A phenylalanine juts from a helix at the centre of this site, and the nanobody gathers framework and loop side chains around it. The target is a Bacteroidota protein containing an ER-bound oxygenase mpaB/mpaB'/rubber oxygenase catalytic domain. All structures and binding effects here are computed, not measured.

Target sequence: MNPLETFVKSDSVVRKIWSDSDNILFIFGACAGEFAQSKSVDWLFFTGKLPKDPIGRLFSTVVYAQQIIFEEKRKAERTLDNMKNIHKNVENERGYAIPNWAYQDVLYMLIAYTISAYELLNQTLSTDEKNEIFDVFRRVGLKMGIENLPTNFAHWEVHRQENLQLNYANSILTNQLFDAYRTHLGNFRFSILLSVQDMLLPKELKNAIGGYRIPNLIGMTKLYKYTKHICPINQLKFYLLPVQYRKMLRNLHRN

Starting nanobody: QVQLQESGGGLVQAGGSLRLSCAASGFTIRNTPMGWYRQAPGKEREFVAAILRGDITVYADSVKGRFTISRDNAKNTVYLQMNSLKPEDTAVYYCAAPNSESGDLTFYWGQGTQVTVSS

Predicted complex (target, then binder):
């Protein structure tokens, strides 16, 4: 029996980061904060594509990204091809296309927060590890047909910074999305979400974060990092999500 | 009280031009995404154009290159410049804004203005 080649090599830092549900939850939290400020939200609103449950939709997107990362190479590539074709069919039926920069920004936030969530919760990544993270997500983007992607990590950093200046602004829809997040999470979980965003969002995006934050965030982060390997605190994190998402979180955790 | 009032519609010959206006009251259009929709008799209301955060503009394929959306924040007014009009552009044109008082992501609508393009 021939061993199956995986989409992401078995010793990749990307698999290491995306095997730990702690990192995934922080990536998700940061992505939720960035998405609410994207000009693409206006596009989704006016085209009828903005979901009623944006937390569920964002969480499913992150779960789907994990599945691609751990999948066999041919199956992952077929899945990405199917996603590309579904998007083309929707665009053809509606007579308008989602702008390429909106697809780029989704990809770029996965790269950015894979790096920053891991470094917050674990340790600093080497240059080679950051290059690997960029290369994996660039391969995803290319297979999905995203155009004009940077060719290396340094060019990505420049383009990411440019897009942060051009593609983001706060609007009434930003506030409505944060209200939707609060409604679906409840006030306590929403305060945790805002605390994660305060730690991870780039400075250009932090001004939109309003409301109560958990005090002593640096101390809580240090305590969490110290204790997550010594006691069963990992089991308690399942209660940070509403009941409907707990099975998905349990399935994300990989030993 | 939020109100959207469209004006500038009328009868025009094919190939002609019209400029629609949407005056907003009860909120500022600055940093609010605004849009135009249209509805021909017996058809569903369809998207025409939007001006998004940061003045990014988006158009339906059927109107690209012919229609231009813009806004004047000082007058709290959104415009739709319609050039090279065709008979199939005949419809009631509606201004749309996000409904800020609803968590359901719905629109405030104007009453509409009739555009008729004769051949």
């Amino acid at each position: 029996m021939n061993p199956l080649e995986t989409f992401v090599k078995s010793d990749s830092v990307v698999r290491k980061i995306w095997s730990d549900s702690d990192n995934i939850l922080f990536i998700f939290g940061a992505c939720a904060g960035e998405f609410a400020q994207s000009k693409s939200v206006d596009w989704l609103f006016f085209t009828g594509k903005l979901p009623k449950d944006p937390i569920g939709r964002l969480f499913s997107t992150v779960v789907y990204a994990q599945q691609i990362i751990f999948e066999e190479k041919r199956k992952a590539e077929r899945t990405l091809d199917n996603m590309k074709n579904i998007h083309k069919n929707v665009e053809n039926e509606r007579g308008y296309a989602i702008p390429n920069w909106a697809y780029q920004d989704v990809l770029y936030m996965l790269i950015a927060y894979t790096i920053s969530a891991y470094e917050l919760l674990n340790q600093t990544l080497s240059t080679d590890e950051k290059n690997e993270i960029f290369d994996v997500f660039r391969r995803v983007g290319l297979k999905m047909g995203i155009e004009n992607l940077p060719t290396n990590f340094a060019h990505w950093e420049v383009h990411r910074q440019e897009n942060l200046q051009l593609n983001y602004a706060n609007s009434i829809l930003t506030n409505q999305l944060f209200d939707a997040y609060r409604t679906h999470l409840g006030n306590f979980r929403f305060s945790i979400l805002l605390s994660v965003q305060d730690m991870l969002l780039p400075k250009e995006l932090k001004n939109a974060i309003g409301g109560y934050r958990i005090p002593n965030l640096i101390g809580m982060t240090k305590l969490y990092k110290y204790t997550k390997h010594i006691c069963p605190i990992n089991q308690l994190k399942f209660y940070l999500l509403p009941v409907q998402y707990r099975k998905m979180l349990r399935n994300l955790h990989r030993n | 009280q939020v109100q959207l009032q469209e004006s500038g519609g009328g009868l025009v010959q094919a190939g002609g031009s019209l400029r629609l206006s949407c005056a907003a009251s009860g909120f500022t259009i600055r940093n609010t995404p605004m849009g135009w929709y249209r509805q021909a008799p017996g058809k569903e209301r369809e998207f025409v154009a939007a001006i998004l955060r940061g003045d990014i503009t988006v158009y339906a394929d059927s109107v690209k290159g012919r229609f231009t959306i813009s806004r004047d924040n000082a007058k709290n007014t959104v415009y739709l410049q319609m050039n090279s009009l065709k008979p199939e552009d005949t419809a009631v044109y509606y201004c749309a804004a996000p409904n800020s008082e609803s968590g359901d992501l719905t629109f405030y609508w104007g009453q509409g203005t009739q555009v008729t393009v004769s051949s």

Numbering runs sequentially along each chain, without an antibody scheme. Each round modifies the parent sequence, the best design so far, and swaps carry forward only when predicted binding improves.

## Round 1: Val58 to Tyr, Ser102 to Asp

In CDR2, Val58 rests on target Trp43, while Ser102 in CDR3 grazes target Gln176. The double variant may well bind as tightly as the parent sequence, by prediction. Tyr58 keeps Trp43 and reaches target Tyr96 and the Ala97 backbone, but binder Phe47 loses Tyr96, perhaps cancelling the gain. Asp102 only brushes target Thr183.

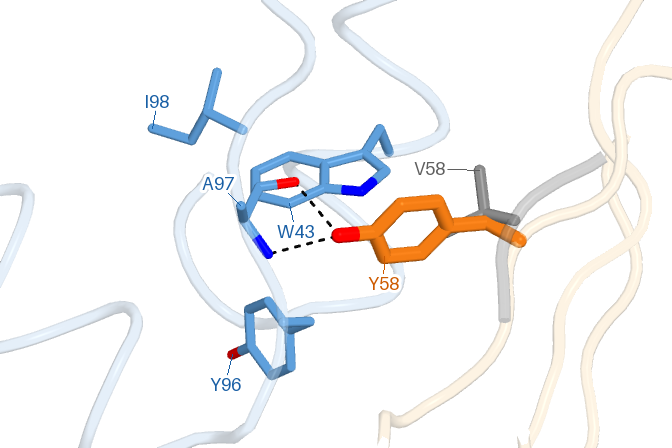
Val58 to Tyr (old side chain gray, new orange) beside target Trp43, Tyr96 and Ala97 (blue). Throughout, dashed lines are the polar contacts of just the one model drawn; some don't hold up in repeat predictions, and the text doesn't count them.

## Round 2: Ala96 to Leu, Leu105 to Asp

In CDR3, Ala96 skims target Phe46, and Leu105 lies against target Phe45, Leu50 and Gln176. The pair's predicted effect on binding is detrimental. No reliable complex emerges; burying a carboxylate or crowding position 96 could each be responsible.

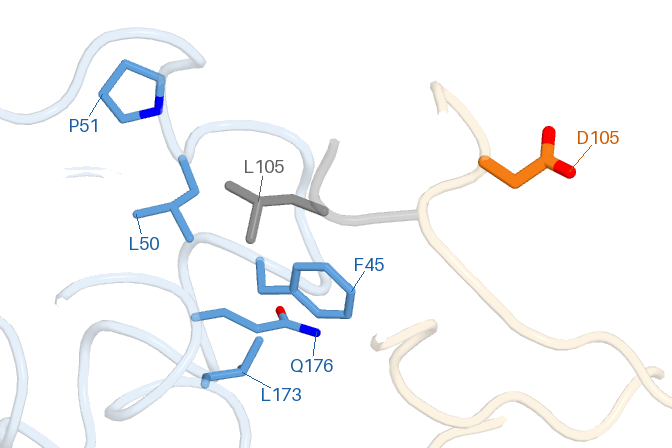
Leu105 to Asp, overlaid on the earlier pose, near target Phe45, Leu50 and Gln176.

## Round 3: Ile56 to Thr, Phe107 to Leu

Ile56 in CDR2 touches target Lys39 and Trp101; Phe107 in CDR3 meets target Phe45 and Phe46. With both swaps, the nanobody is expected to bind about as tightly. Thr56 hydrogen-bonds to Lys39 but leaves Trp101, and Leu107 retains both phenylalanines. Small gains and losses may offset each other.

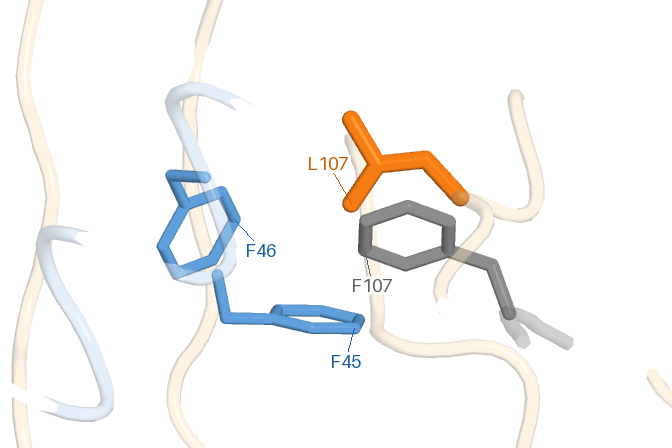
Phe107 to Leu against target Phe45 and Phe46.

## Round 4: Arg53 to Phe

Arg53 in CDR2 forms a salt bridge with target Asp42 and hydrogen-bonds to target Ser171, Thr174 and the backbone of Ser38 and Ala169. Against the parent sequence, the variant is predicted to bind more weakly. It cannot be placed with confidence, plausibly because a phenyl ring offers neither charge nor hydrogen-bond donors.

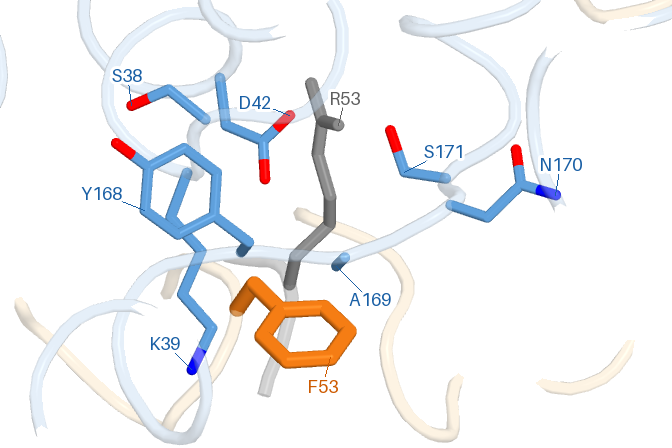
Arg53 to Phe near target Asp42, Ala169 and Ser171.

## Round 5: Arg53 to Lys

This swap keeps the positive charge that Arg53 presents to target Asp42. Taken alone, it may well loosen binding, the prediction suggests. The bound arrangement is uncertain. Charge seems insufficient: lysine lacks arginine's reach and broad fan of donors.

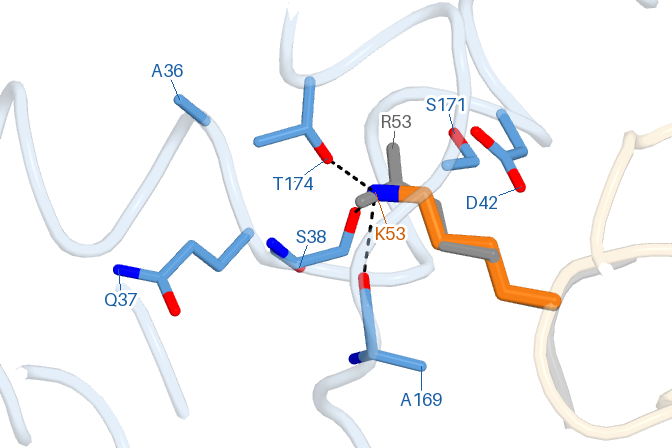
Arg53 to Lys near target Asp42, Ser171 and Thr174.

## Round 6: Leu105 to Phe

Binder Leu105 occupies the largely hydrophobic patch at target Phe45, Leu50 and Gln176. The swap's computed effect is favorable, and Phe105 joins the parent sequence. The ring keeps those partners and adds target Leu177 and Ala180, probably filling space that leucine leaves empty.

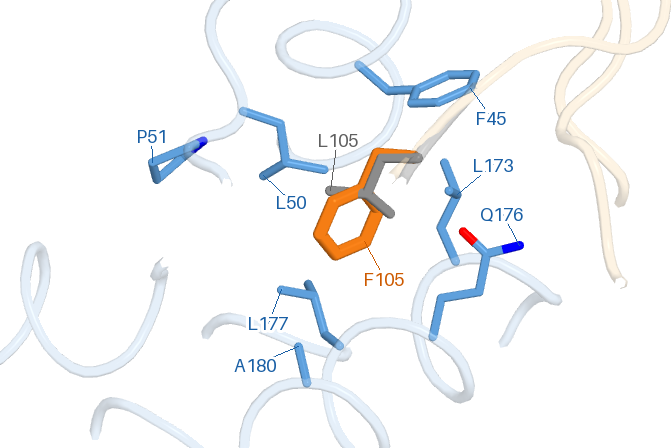
Leu105 to Phe among target Phe45, Leu50, Leu177 and Ala180.

## Round 7: Ser102 to Thr

Binder Ser102 makes only glancing contact with target Gln176. With threonine, the nanobody is expected to bind just as tightly. Thr102 finds no lasting partner, which suggests that this side chain contributes little.

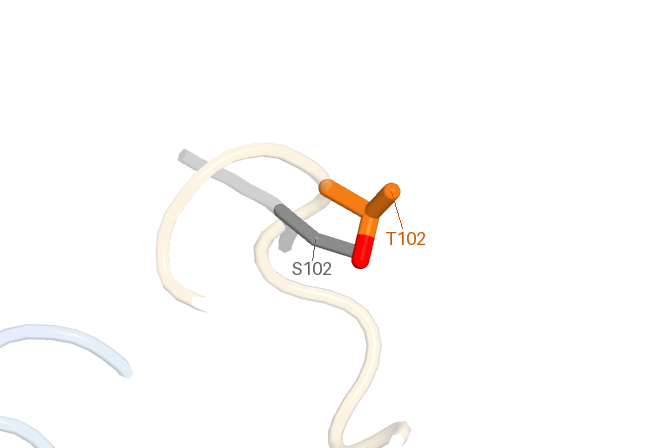
Ser102 to Thr, with no target residue close enough to draw.

## Round 8: Gly54 to Leu, Ser102 to Thr

Gly54 in CDR2 scarcely reaches target Lys39, and binder Ser102 grazes target Gln176. Compared with the parent sequence, this variant is predicted to bind tighter, and both swaps carry forward. Leu54 lies along target loop residues Asn167, Tyr168 and Ala169, while Thr102 stays peripheral. Binder Arg53 now also presses against target Ser38, and binder Ile56 loses target Trp101. Since Thr102 alone is neutral, leucine's added surface probably supplies the gain.

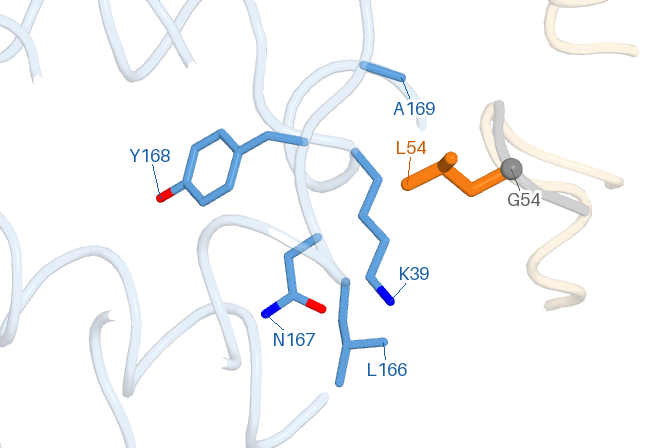
Gly54 to Leu beside target Asn167, Tyr168 and Ala169.

## Round 9: Ala50 to Leu

Ala50 in CDR2 sits against the target's central Phe46. On its own, the swap may well weaken modelled binding. The leucine still touches Phe46, but binder Phe47 loses that ring, and binder Asp61 loses its backbone hydrogen bond with target Gly95. Extra bulk probably wedges the framework away.

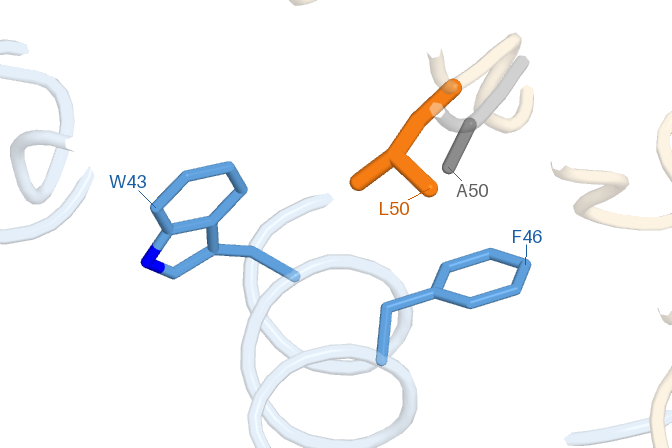
Ala50 to Leu beside target Trp43 and Phe46.

## Round 10: Arg53 to Tyr

Binder Arg53, still paired with target Asp42, now hydrogen-bonds to the target backbone at Ala36, Gln37 and Ala169. The predicted effect of tyrosine is strongly detrimental. No dependable binding geometry appears; presumably a hydroxyl on a rigid, neutral ring cannot rebuild this network.

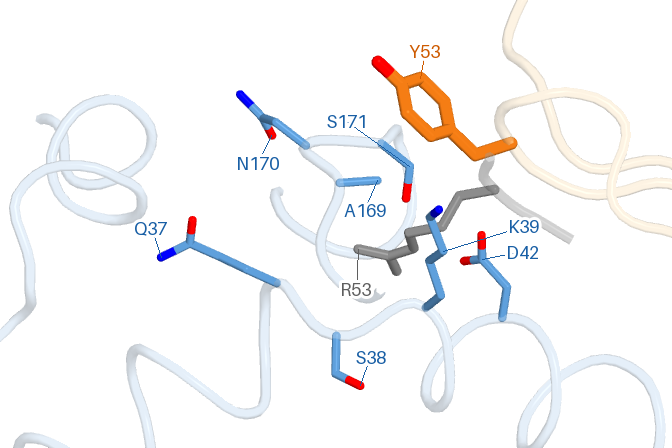
Arg53 to Tyr near target Gln37, Asp42 and Ala169.

## Round 11: Ile56 to Thr

Binder Ile56 now leans only on target Lys39. With threonine, the nanobody is expected to bind more tightly, and the swap is kept. Thr56 preserves that contact and adds a hydrogen bond to the lysine, though binder Arg53 loses its packing against target Ser171. In round 3, the benefit may be masked by Leu107 or by having a Trp101 contact to lose.

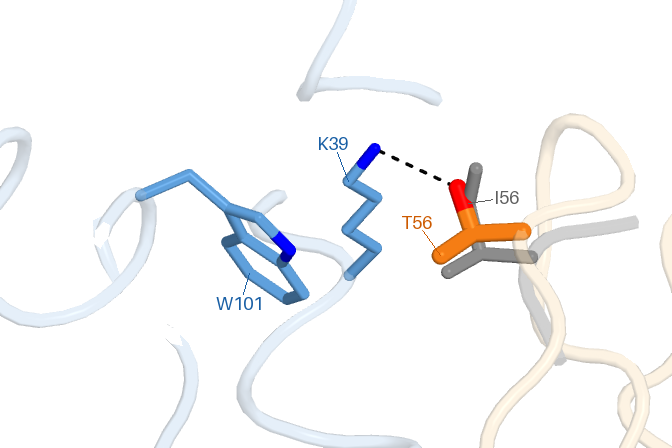
Ile56 to Thr with target Lys39 and Trp101.

## Round 12: Arg53 to Leu

Binder Arg53 links target Asp42 with Ser171, Thr174 and nearby backbone. Set against the parent sequence, the variant is predicted to bind far more weakly. Leu53 merely touches target Ala169 and Ser171, and neighbouring Leu54 trades target Asn167 and Tyr168 for Leu166. Losing the salt bridge and hydrogen bonds is the likely cause.

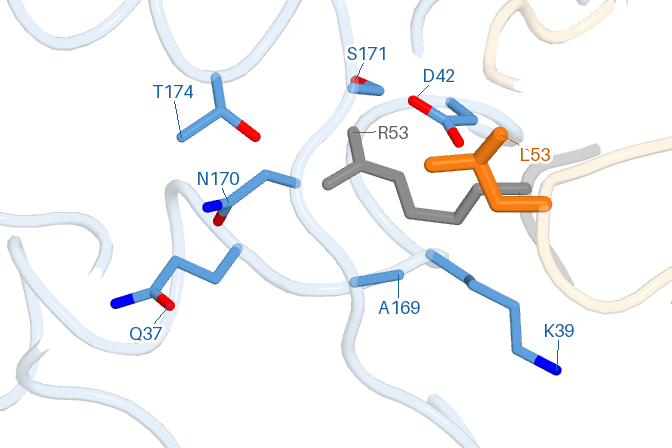
Arg53 to Leu near target Asp42, Ala169 and Ser171.

## Round 13: Tyr59 to Glu

Tyr59 in CDR2 just brushes target Tyr96. Taken alone, this swap may well leave predicted affinity unchanged. Glu59 is equally marginal, apparently too far out for ring or charge to matter.

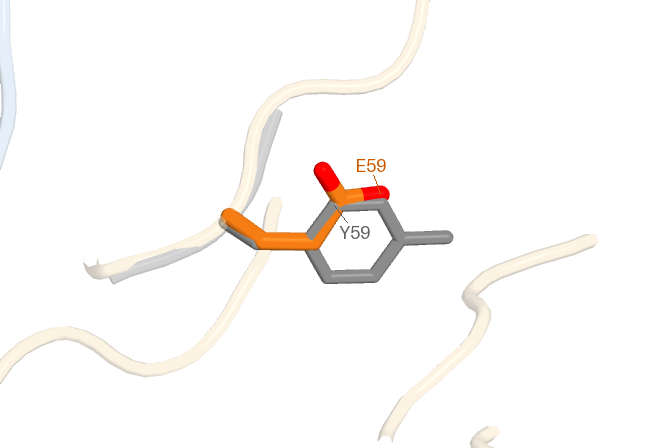
Tyr59 to Glu, with no target residue within drawing distance.

## Round 14: Leu52 to Asn

Leu52 in CDR2 nestles against target Asp42, Trp43 and Phe46. The computed effect on binding is severely detrimental. The complex has no well-defined arrangement, possibly because an amide is costly to strip of water beside these aromatic rings.

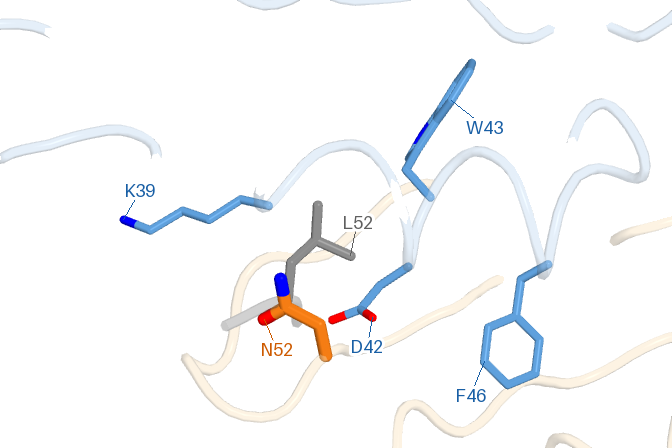
Leu52 to Asn beside target Asp42, Trp43 and Phe46.

## Round 15: Asn99 to Ser

Asn99 in CDR3 hydrogen-bonds through its backbone to target Gln176. With serine, binding is expected to be about as tight. The bond persists, presumably because it needs no particular side chain.

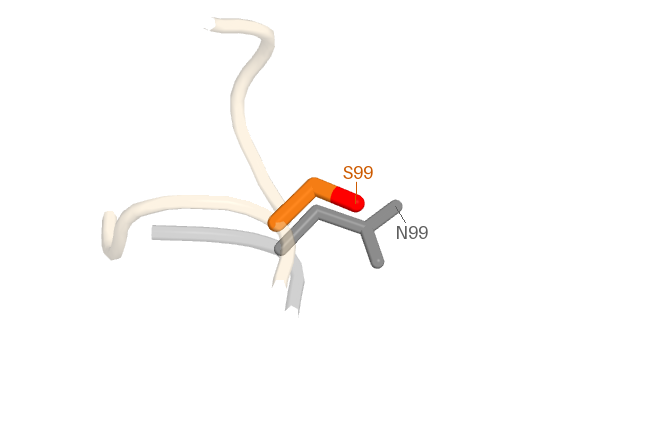
Asn99 to Ser, with no target residue near enough to show.

## What this target wants

The best design comes from round 11, carries Leu54, Thr56, Thr102 and Phe105, and has a confidently modelled interface. It is predicted to bind far better than the start.

Final nanobody: QVQLQESGGGLVQAGGSLRLSCAASGFTIRNTPMGWYRQAPGKEREFVAAILRLDTTVYADSVKGRFTISRDNAKNTVYLQMNSLKPEDTAVYYCAAPNSETGDFTFYWGQGTQVTVSS

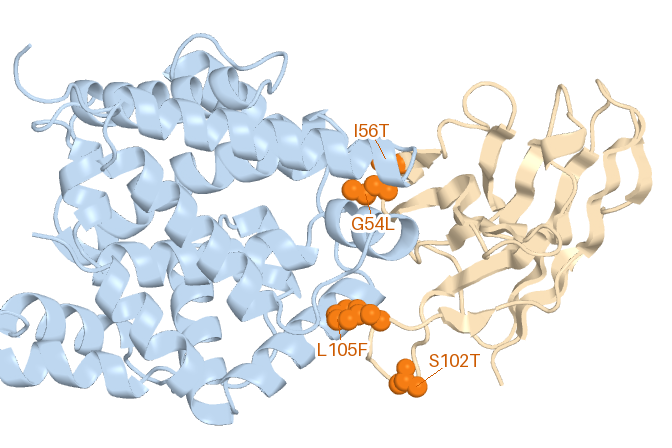
The final complex, with the target pale blue, the binder pale orange and side chains that differ from the start as orange spheres.

The predictions favor a polar anchor beside a hydrophobic core. The anchor is binder Arg53, paired with target Asp42; lysine, leucine, phenylalanine and tyrosine all fall short. Around target Phe46, they favor hydrophobic Leu52 and small Ala50, alongside the binder's untested Pro33, Tyr37 and Phe47. Binder position 105 suits an aromatic ring reaching target Leu177 and Ala180, position 54 probably a leucine along the target loop, and position 56 a hydroxyl for target Lys39.

Binder positions 59, 99 and 102 tolerate the swaps tried. The changes predicted to cost most are losing Arg53 and making position 52 polar; bulk at 50 is also best avoided, as is Leu96 combined with Asp105.